User: A phenylalanine sits beside a proline in a loop of my target, large ribosomal subunit protein bL25. I have a helical minibinder of 89 residues to pair with it.

Target: MAFKFNAEVRTAQGKGASRRLRHNGQIPAIVYGGSEEPVSIILNHDELNNAQAHESFYSEVITLVVEGKEVAVKVQAMQRHPFKPKLVHIDFKRA

Starting binder: MSEKEKLLKKLKELKEKFEKEFREKIKEYKKASKEKRKLYKEELLKIFKEFLKKFKKYEKQLIKDEISPSFEDAVNILIDVAEEFIKEL

Backbone model:
């Protein structure tokens, strides 16, 4: 299965900003690795939550579309809500 | 292993321990009688405050750029989620 997600560059940081993302059905993530600086991004929660139910999500290369450009990544870490079936943060490492 | 690497490892272990203890206590809270729920709320607060105290203690021994942006973001989200949950109790 080919995983591809639209992402927005995240400009707001901190506790209040991340809470607003969660209320809007979004989750923060970070892209790091390679020679480029880390980039904070925003993703749609339900799209990622549905995709992560597939085991191949954690093993395959994922395409992120960040400002119209495709970035190849792999899931490095997943942070889940302590008691709700929700994702709260994702680490991606550039492939 | 450098002292910096040992501190960063301790911060990671502390975060993972907090996530596990907090999650397990929440499961106990959800199964508890109404009488015991106040006790479990106090225990959740204690777990959270001890995490914050220990995390800040180790964090102060590192300069700002020594903690990765990825790890810092993940910790801030975890703190926010934990605070929000405790306030809803």
């Amino acid at each position: 299965m080919a995983f591809k997600f639209n992402a927005e560059v995240r400009t707001a940081q901190g506790k209040g900003a991340s809470r607003r993302l969660r209320h809007n059905g979004q989750i923060p993530a970070i892209v790091y690795g390679g020679s480029e600086e880390p980039v904070s991004i925003i993703l749609n929660h339900d799209e990622l939550n549905n995709a992560q139910a597939h085991e191949s999500f954690y093993s395959e290369v994922i395409t992120l579309v960040v400002e119209g450009k495709e970035v190849a990544v792999k899931v490095q870490a997943m942070q889940r809500h302590p008691f709700k079936p929700k994702l709260v943060h994702i680490d991606f490492k550039r492939a | 292993m450098s002292e910096k690497e040992k501190l960063l490892k301790k911060l990671k272990e502390l975060k993972e321990k907090f996530e596990k203890e907090f999650r397990e206590k929440i499961k106990e809270y959800k199964k508890a009688s109404k009488e015991k729920r106040k006790l479990y709320k106090e225990e959740l607060l204690k777990i959270f405050k001890e995490f914050l105290k220990k995390f800040k203690k180790y964090e102060k021994q590192l300069i700002k750029d020594e903690i990765s942006p990825s790890f810092e973001d993940a910790v801030n989200i975890l703190i926010d989620v934990a605070e929000e949950f405790i306030k809803e109790l």

How should I read the outcomes?

Advisor: Structures and binding outcomes here are computed predictions, and none comes from an assay. Each round is compared with the baseline, the best design so far. The starting binder has no reliable placement on the target.

User: What do R to I at position 23 and K to Q at position 30 do?

Advisor: The design ranks about the same. Both substitutions lie in helix 1, the placement stays uncertain, and neither is kept.

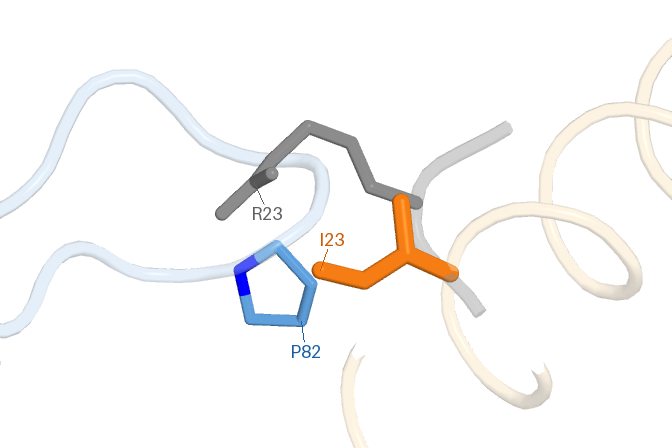
R to I at position 23 near target P82, with the old side chain gray, the new one orange and target residues blue. Each close-up shows one of several predicted models, with close polar atoms joined by dashes; the discussion ignores those that don't recur across predictions.

User: And V to E at position 81?

Advisor: Predicted affinity is essentially unchanged. This puts a charge on a nonpolar position in helix 3, but neither version docks clearly enough to interpret. The baseline stays.

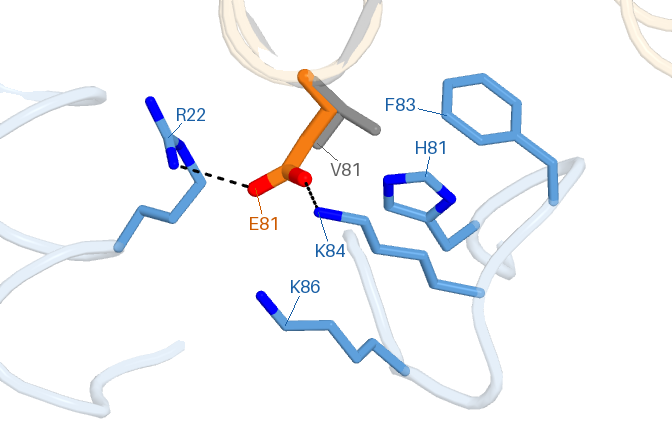
V to E at position 81, with the old binder laid onto the new pose, near target R22, H81 and F83.

User: What about D to R at position 73?

Advisor: That is predicted to boost binding and becomes the baseline. The binder now takes a defined pose, with its R73, in helix 3, resting against target I30 and forming a salt bridge with target D91. A positive side chain probably suits the surroundings of that aspartate better than a negative one.

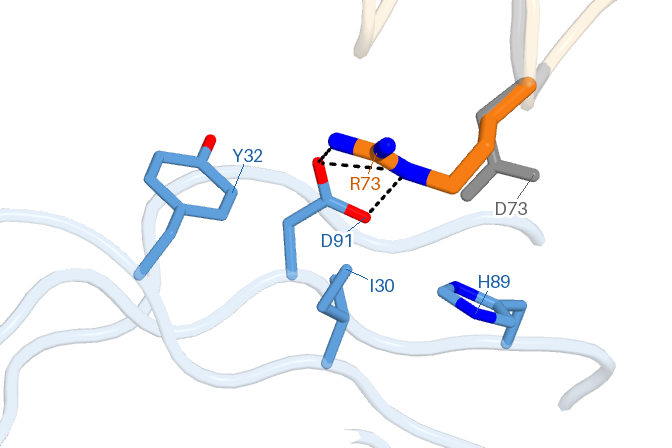
D to R at position 73, with the old binder laid onto the new pose, near target I30, Y32, H89 and D91.

User: How does D to H at position 80 fare?

Advisor: It ranks far lower and is dropped. Binder D80, in helix 3, lies against target K15, pairs with target R19 and R22, and makes a backbone hydrogen bond with R19. With histidine, the pose becomes uncertain. A mostly neutral ring is likely a poor replacement for an acid in this positive patch.

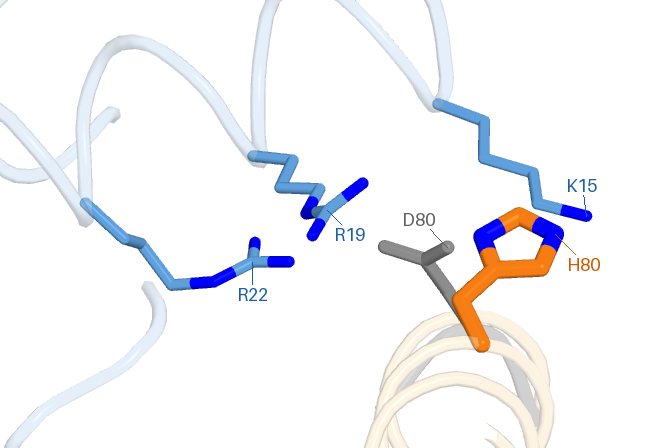
D to H at position 80, near target K15, R19 and R22.

User: Take R to K at position 23, I to M at 26, E to D at 83 and E to Q at 84 together.

Advisor: They score below the baseline, which stays. In helix 1, binder R23 hydrogen bonds to the backbone of target P82, and binder I26 touches target F83. In helix 3, binder E83 pairs with target K15 and R19, and binder E84 with target R22. The variant has no dependable pose. Removing the charge at 84 may matter, but no substitution is isolated.

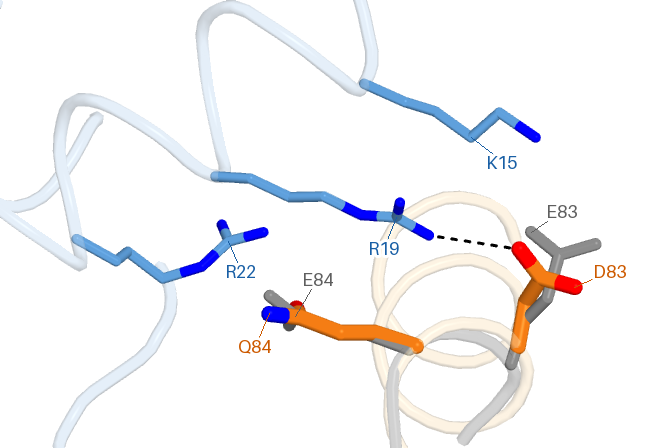
E to Q at position 84 and E to D at 83, near target K15, R19 and R22.

User: What does A to R at position 74 do?

Advisor: It is predicted to be harmless, with no clear gain, so the baseline stands. The alanine, in helix 3, touches target Q79, and arginine adds a backbone hydrogen bond there. Binder A82 gains contact with target F83 while binder V81 leaves target V88, perhaps an even trade.

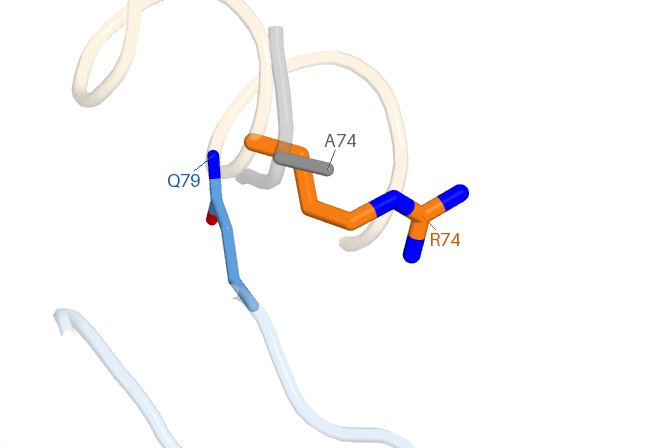
A to R at position 74, near target Q79.

User: And E to K at position 42?

Advisor: It scores level with the baseline and is not kept. Neither side chain at this helix 2 position steadily touches the target, which likely explains why reversing the charge matters so little.

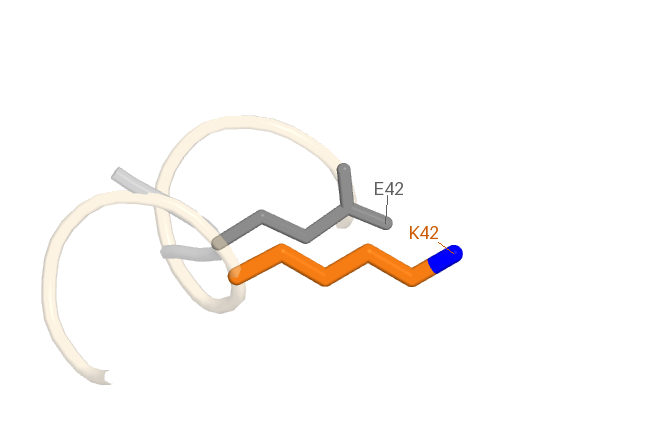
E to K at position 42, with no target residue close enough to draw.

User: How about D to S at position 80 with E to D at 84?

Advisor: Predicted affinity decreases, and both are discarded. The original acids engage target R19 and R22, whereas the variant has no clear placement. Serine removes a charge and aspartate shortens the reach of another, so either could be responsible.

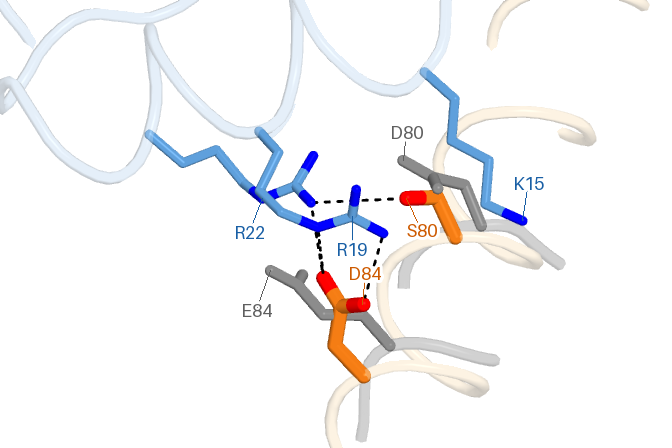
D to S at position 80 and E to D at 84, near target K15, R19 and R22.

User: What if A to R at position 74 comes with V to I at 81?

Advisor: The pair ranks far higher and becomes the baseline. Valine at 81 touches target H81, P82 and V88, and the larger isoleucine also reaches target R22 and F83. Binder R74 makes its backbone hydrogen bond with target Q79, leans on target H89 and takes over the salt bridge to target D91. Binder R73 now hydrogen bonds to target S40 and H89, though near the like charge of target R10.

Since the substitution at 74 alone changes little, isoleucine appears to make the difference, perhaps by filling the space better. It may still depend on its partner.

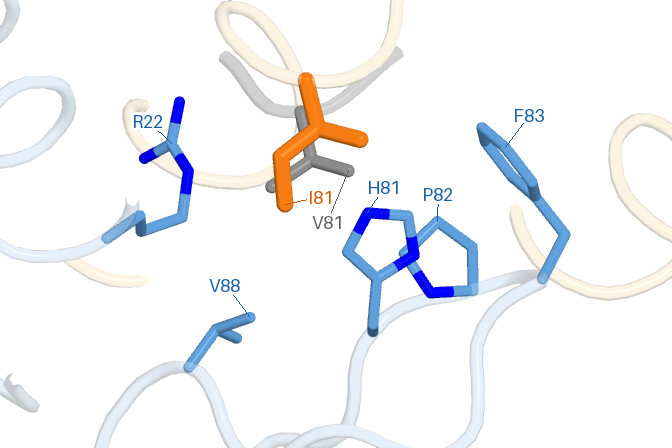
V to I at position 81, near target R22, H81, P82, F83 and V88.

User: Consider K to R at position 15, R to K at 74, L to F at 78 and F to V at 85.

Advisor: These are predicted to diminish binding sharply, so none is kept. Binder position 15 loses only a glancing touch with target Q79. Lysine at 74 retains arginine's partners, and binder positions 78 and 85 still meet target P82 and F83, respectively. The contacts don't explain the drop, although altered side chain sizes might spoil the fit against that loop.

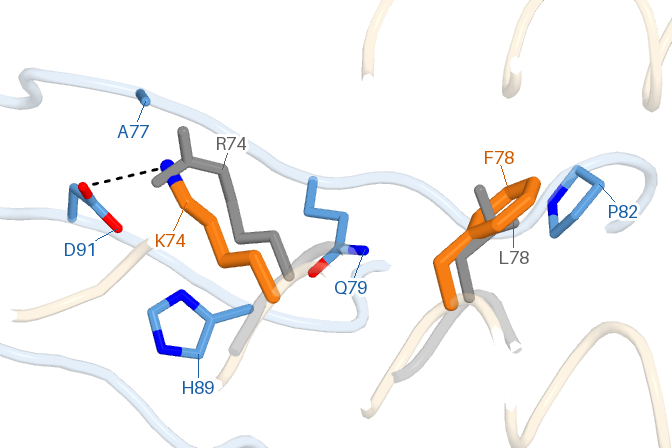
R to K at position 74 and L to F at 78, near target Q79, P82, H89 and D91.

User: What about E to D at position 84 and F to D at 85?

Advisor: They score far below the baseline and are dropped. Binder E84 lies along target R19, pairs with target R22 and hydrogen bonds to target H23, while binder F85 meets target F83. The variant no longer docks reliably. A shorter acid may fall short, and a charge is probably a poor neighbor for the target's phenylalanine.

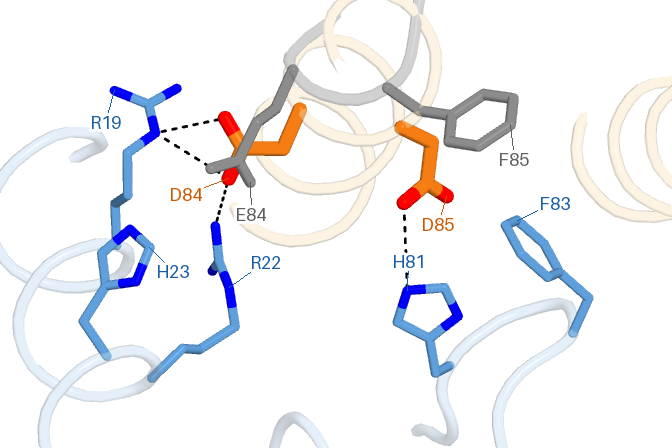
E to D at position 84 and F to D at 85, near target R19, R22, H23 and F83.

User: And S to A at position 70 with R to F at 73?

Advisor: That is predicted to be very harmful, and the baseline holds. Binder S70 hydrogen bonds to target D91, which alanine only grazes. Phenylalanine at 73 rests against target R10, P28 and H89 but gives up arginine's hydrogen bonds to target S40 and H89. Those polar losses seem to outweigh any relief from repulsion near target R10.

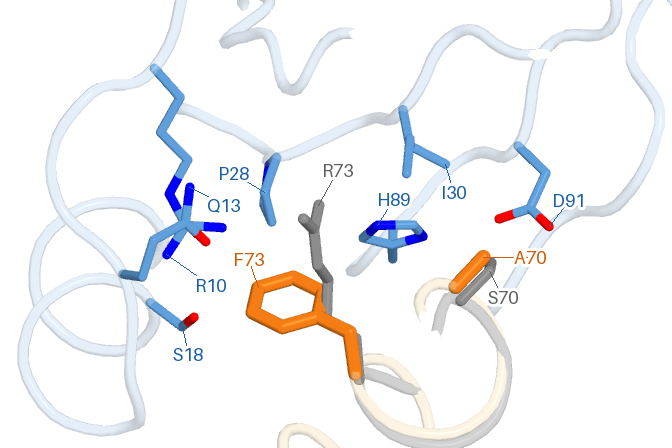
R to F at position 73 and S to A at 70, near target R10, P28, H89 and D91.

User: What comes of I to V at position 26, E to D at 50, I to V at 63 and E to K at 72?

Advisor: Predicted affinity increases, and all four enter the baseline. Valine at 26 touches target F83, as isoleucine does. Binder positions 50 in helix 2, 63 in a loop and 72 in helix 3 make no lasting target contact before or after, so the contacts leave this gain unexplained.

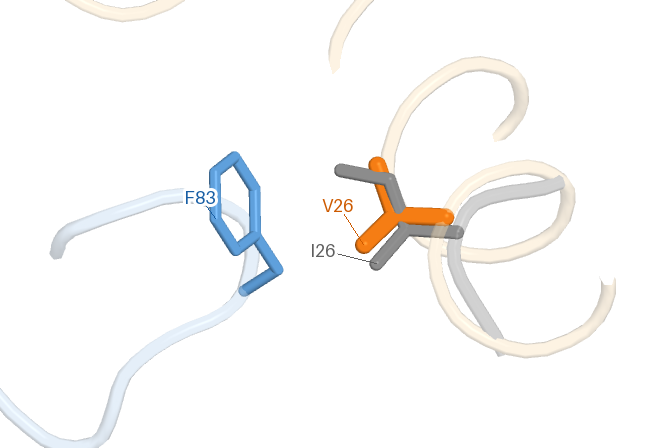
I to V at position 26, near target F83.

User: How do P to E at position 69 and L to Q at 89 fare?

Advisor: They are predicted to be helpful and are carried forward. Neither position steadily touches the target in either form. However, binder E66 now settles against target Y32 and P38 and hydrogen bonds to the backbone of target G33. Replacing proline might adjust the start of helix 3, but the substitution at the chain's end could also contribute.

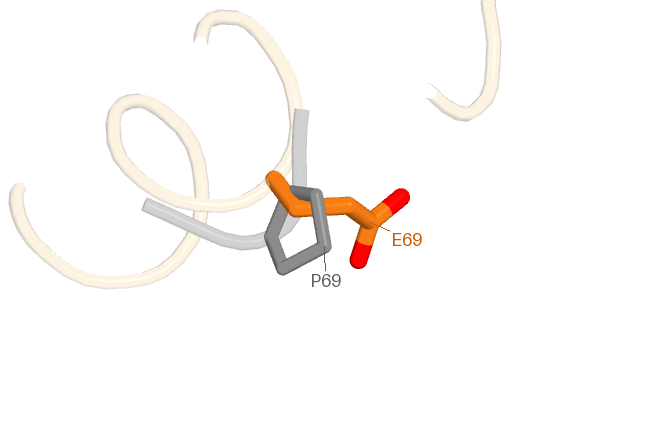
P to E at position 69, with no target residue close enough to draw.

User: What about E to R at position 66 and D to P at 80?

Advisor: The design ranks far lower and is set aside. Arginine at 66 keeps target Y32 but loses target P38 and G33. Proline at 80 still touches target K15 but forfeits the salt bridges to target R19 and R22, and it may distort the helix. Either substitution could account for the fall.

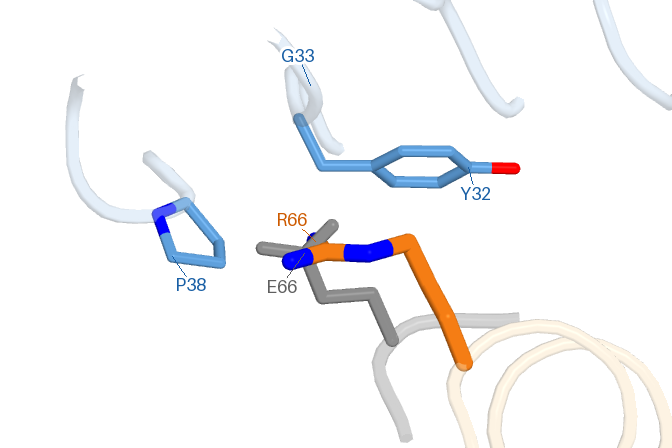
E to R at position 66, near target Y32, G33 and P38.

User: Take E to T at position 66, I to L at 67, I to T at 81 and E to D at 84.

Advisor: Predicted affinity decreases steeply, so the baseline stays. Binder positions 66 and 67 still touch target Y32, but threonine at 66 loses target G33 and P38. Threonine at 81 keeps only target H81 and P82. Aspartate at 84 pairs with target R19 and misses target R22 and H23. Shorter side chains plausibly loosen the fit, though their separate effects are unknown.

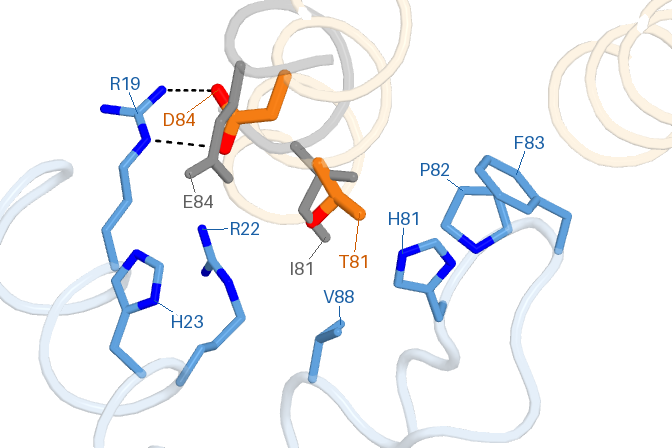
I to T at position 81 and E to D at 84, near target R19, R22, H23, H81, P82, F83 and V88.

User: And E to D at position 66 with R to V at 74?

Advisor: This ranks about the same and is not adopted. Aspartate at 66 keeps only target Y32. Valine at 74 still touches target Q79 and H89, without the backbone hydrogen bond or the salt bridge to target D91. Binder K15, E19 and L78 gain contacts with target Q79, which may compensate.

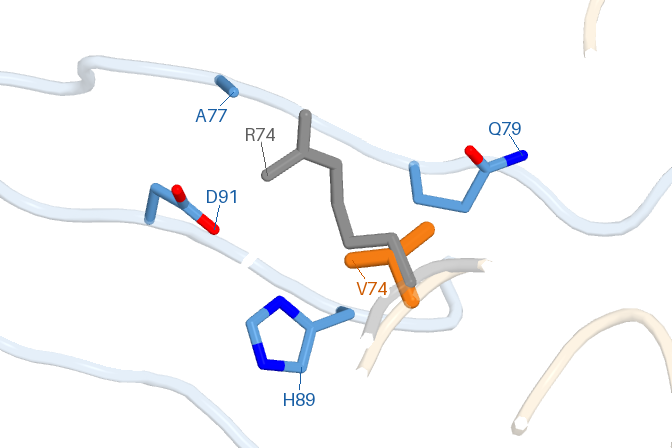
R to V at position 74, near target A77, Q79, H89 and D91.

User: Which design is best overall?

Advisor: It is the baseline from the round that changes positions 69 and 89, and it ranks far higher than the start, with a confidently predicted interface. Its new residues are V26, D50, V63, E69, K72, R73, R74, I81 and Q89.

Final binder: MSEKEKLLKKLKELKEKFEKEFREKVKEYKKASKEKRKLYKEELLKIFKDFLKKFKKYEKQLVKDEISESFKRRVNILIDIAEEFIKEQ

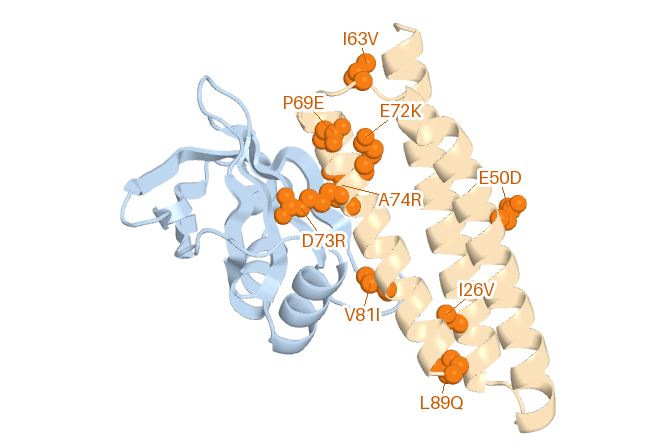
The whole final complex, with the target pale blue, the binder pale orange and side chains that differ from the start as orange spheres.

User: What does this target want from a binder?

Advisor: The predictions favor an interface carried mainly by helix 3. Acids at binder positions 80, 83 and 84 face target K15, R19 and R22, with aspartate preferred at 80 and the longer glutamate apparently preferred at 84. Isoleucine at 81, with binder F22, V26, L78 and F85, gives target P82 and F83 a nonpolar surface. Near target H89 and D91, arginine at 73 and probably serine at 70 supply useful hydrogen bonds. Binder positions 66 and 67 cover target Y32, while 74 appears to accept valine as well as arginine.

The predictions argue against removing the acid at 80. Less certainly, because those substitutions come in groups, they also disfavor shortening 84, putting small or polar residues at 81 or 85, and giving up the hydrogen bonds at 70 and 73.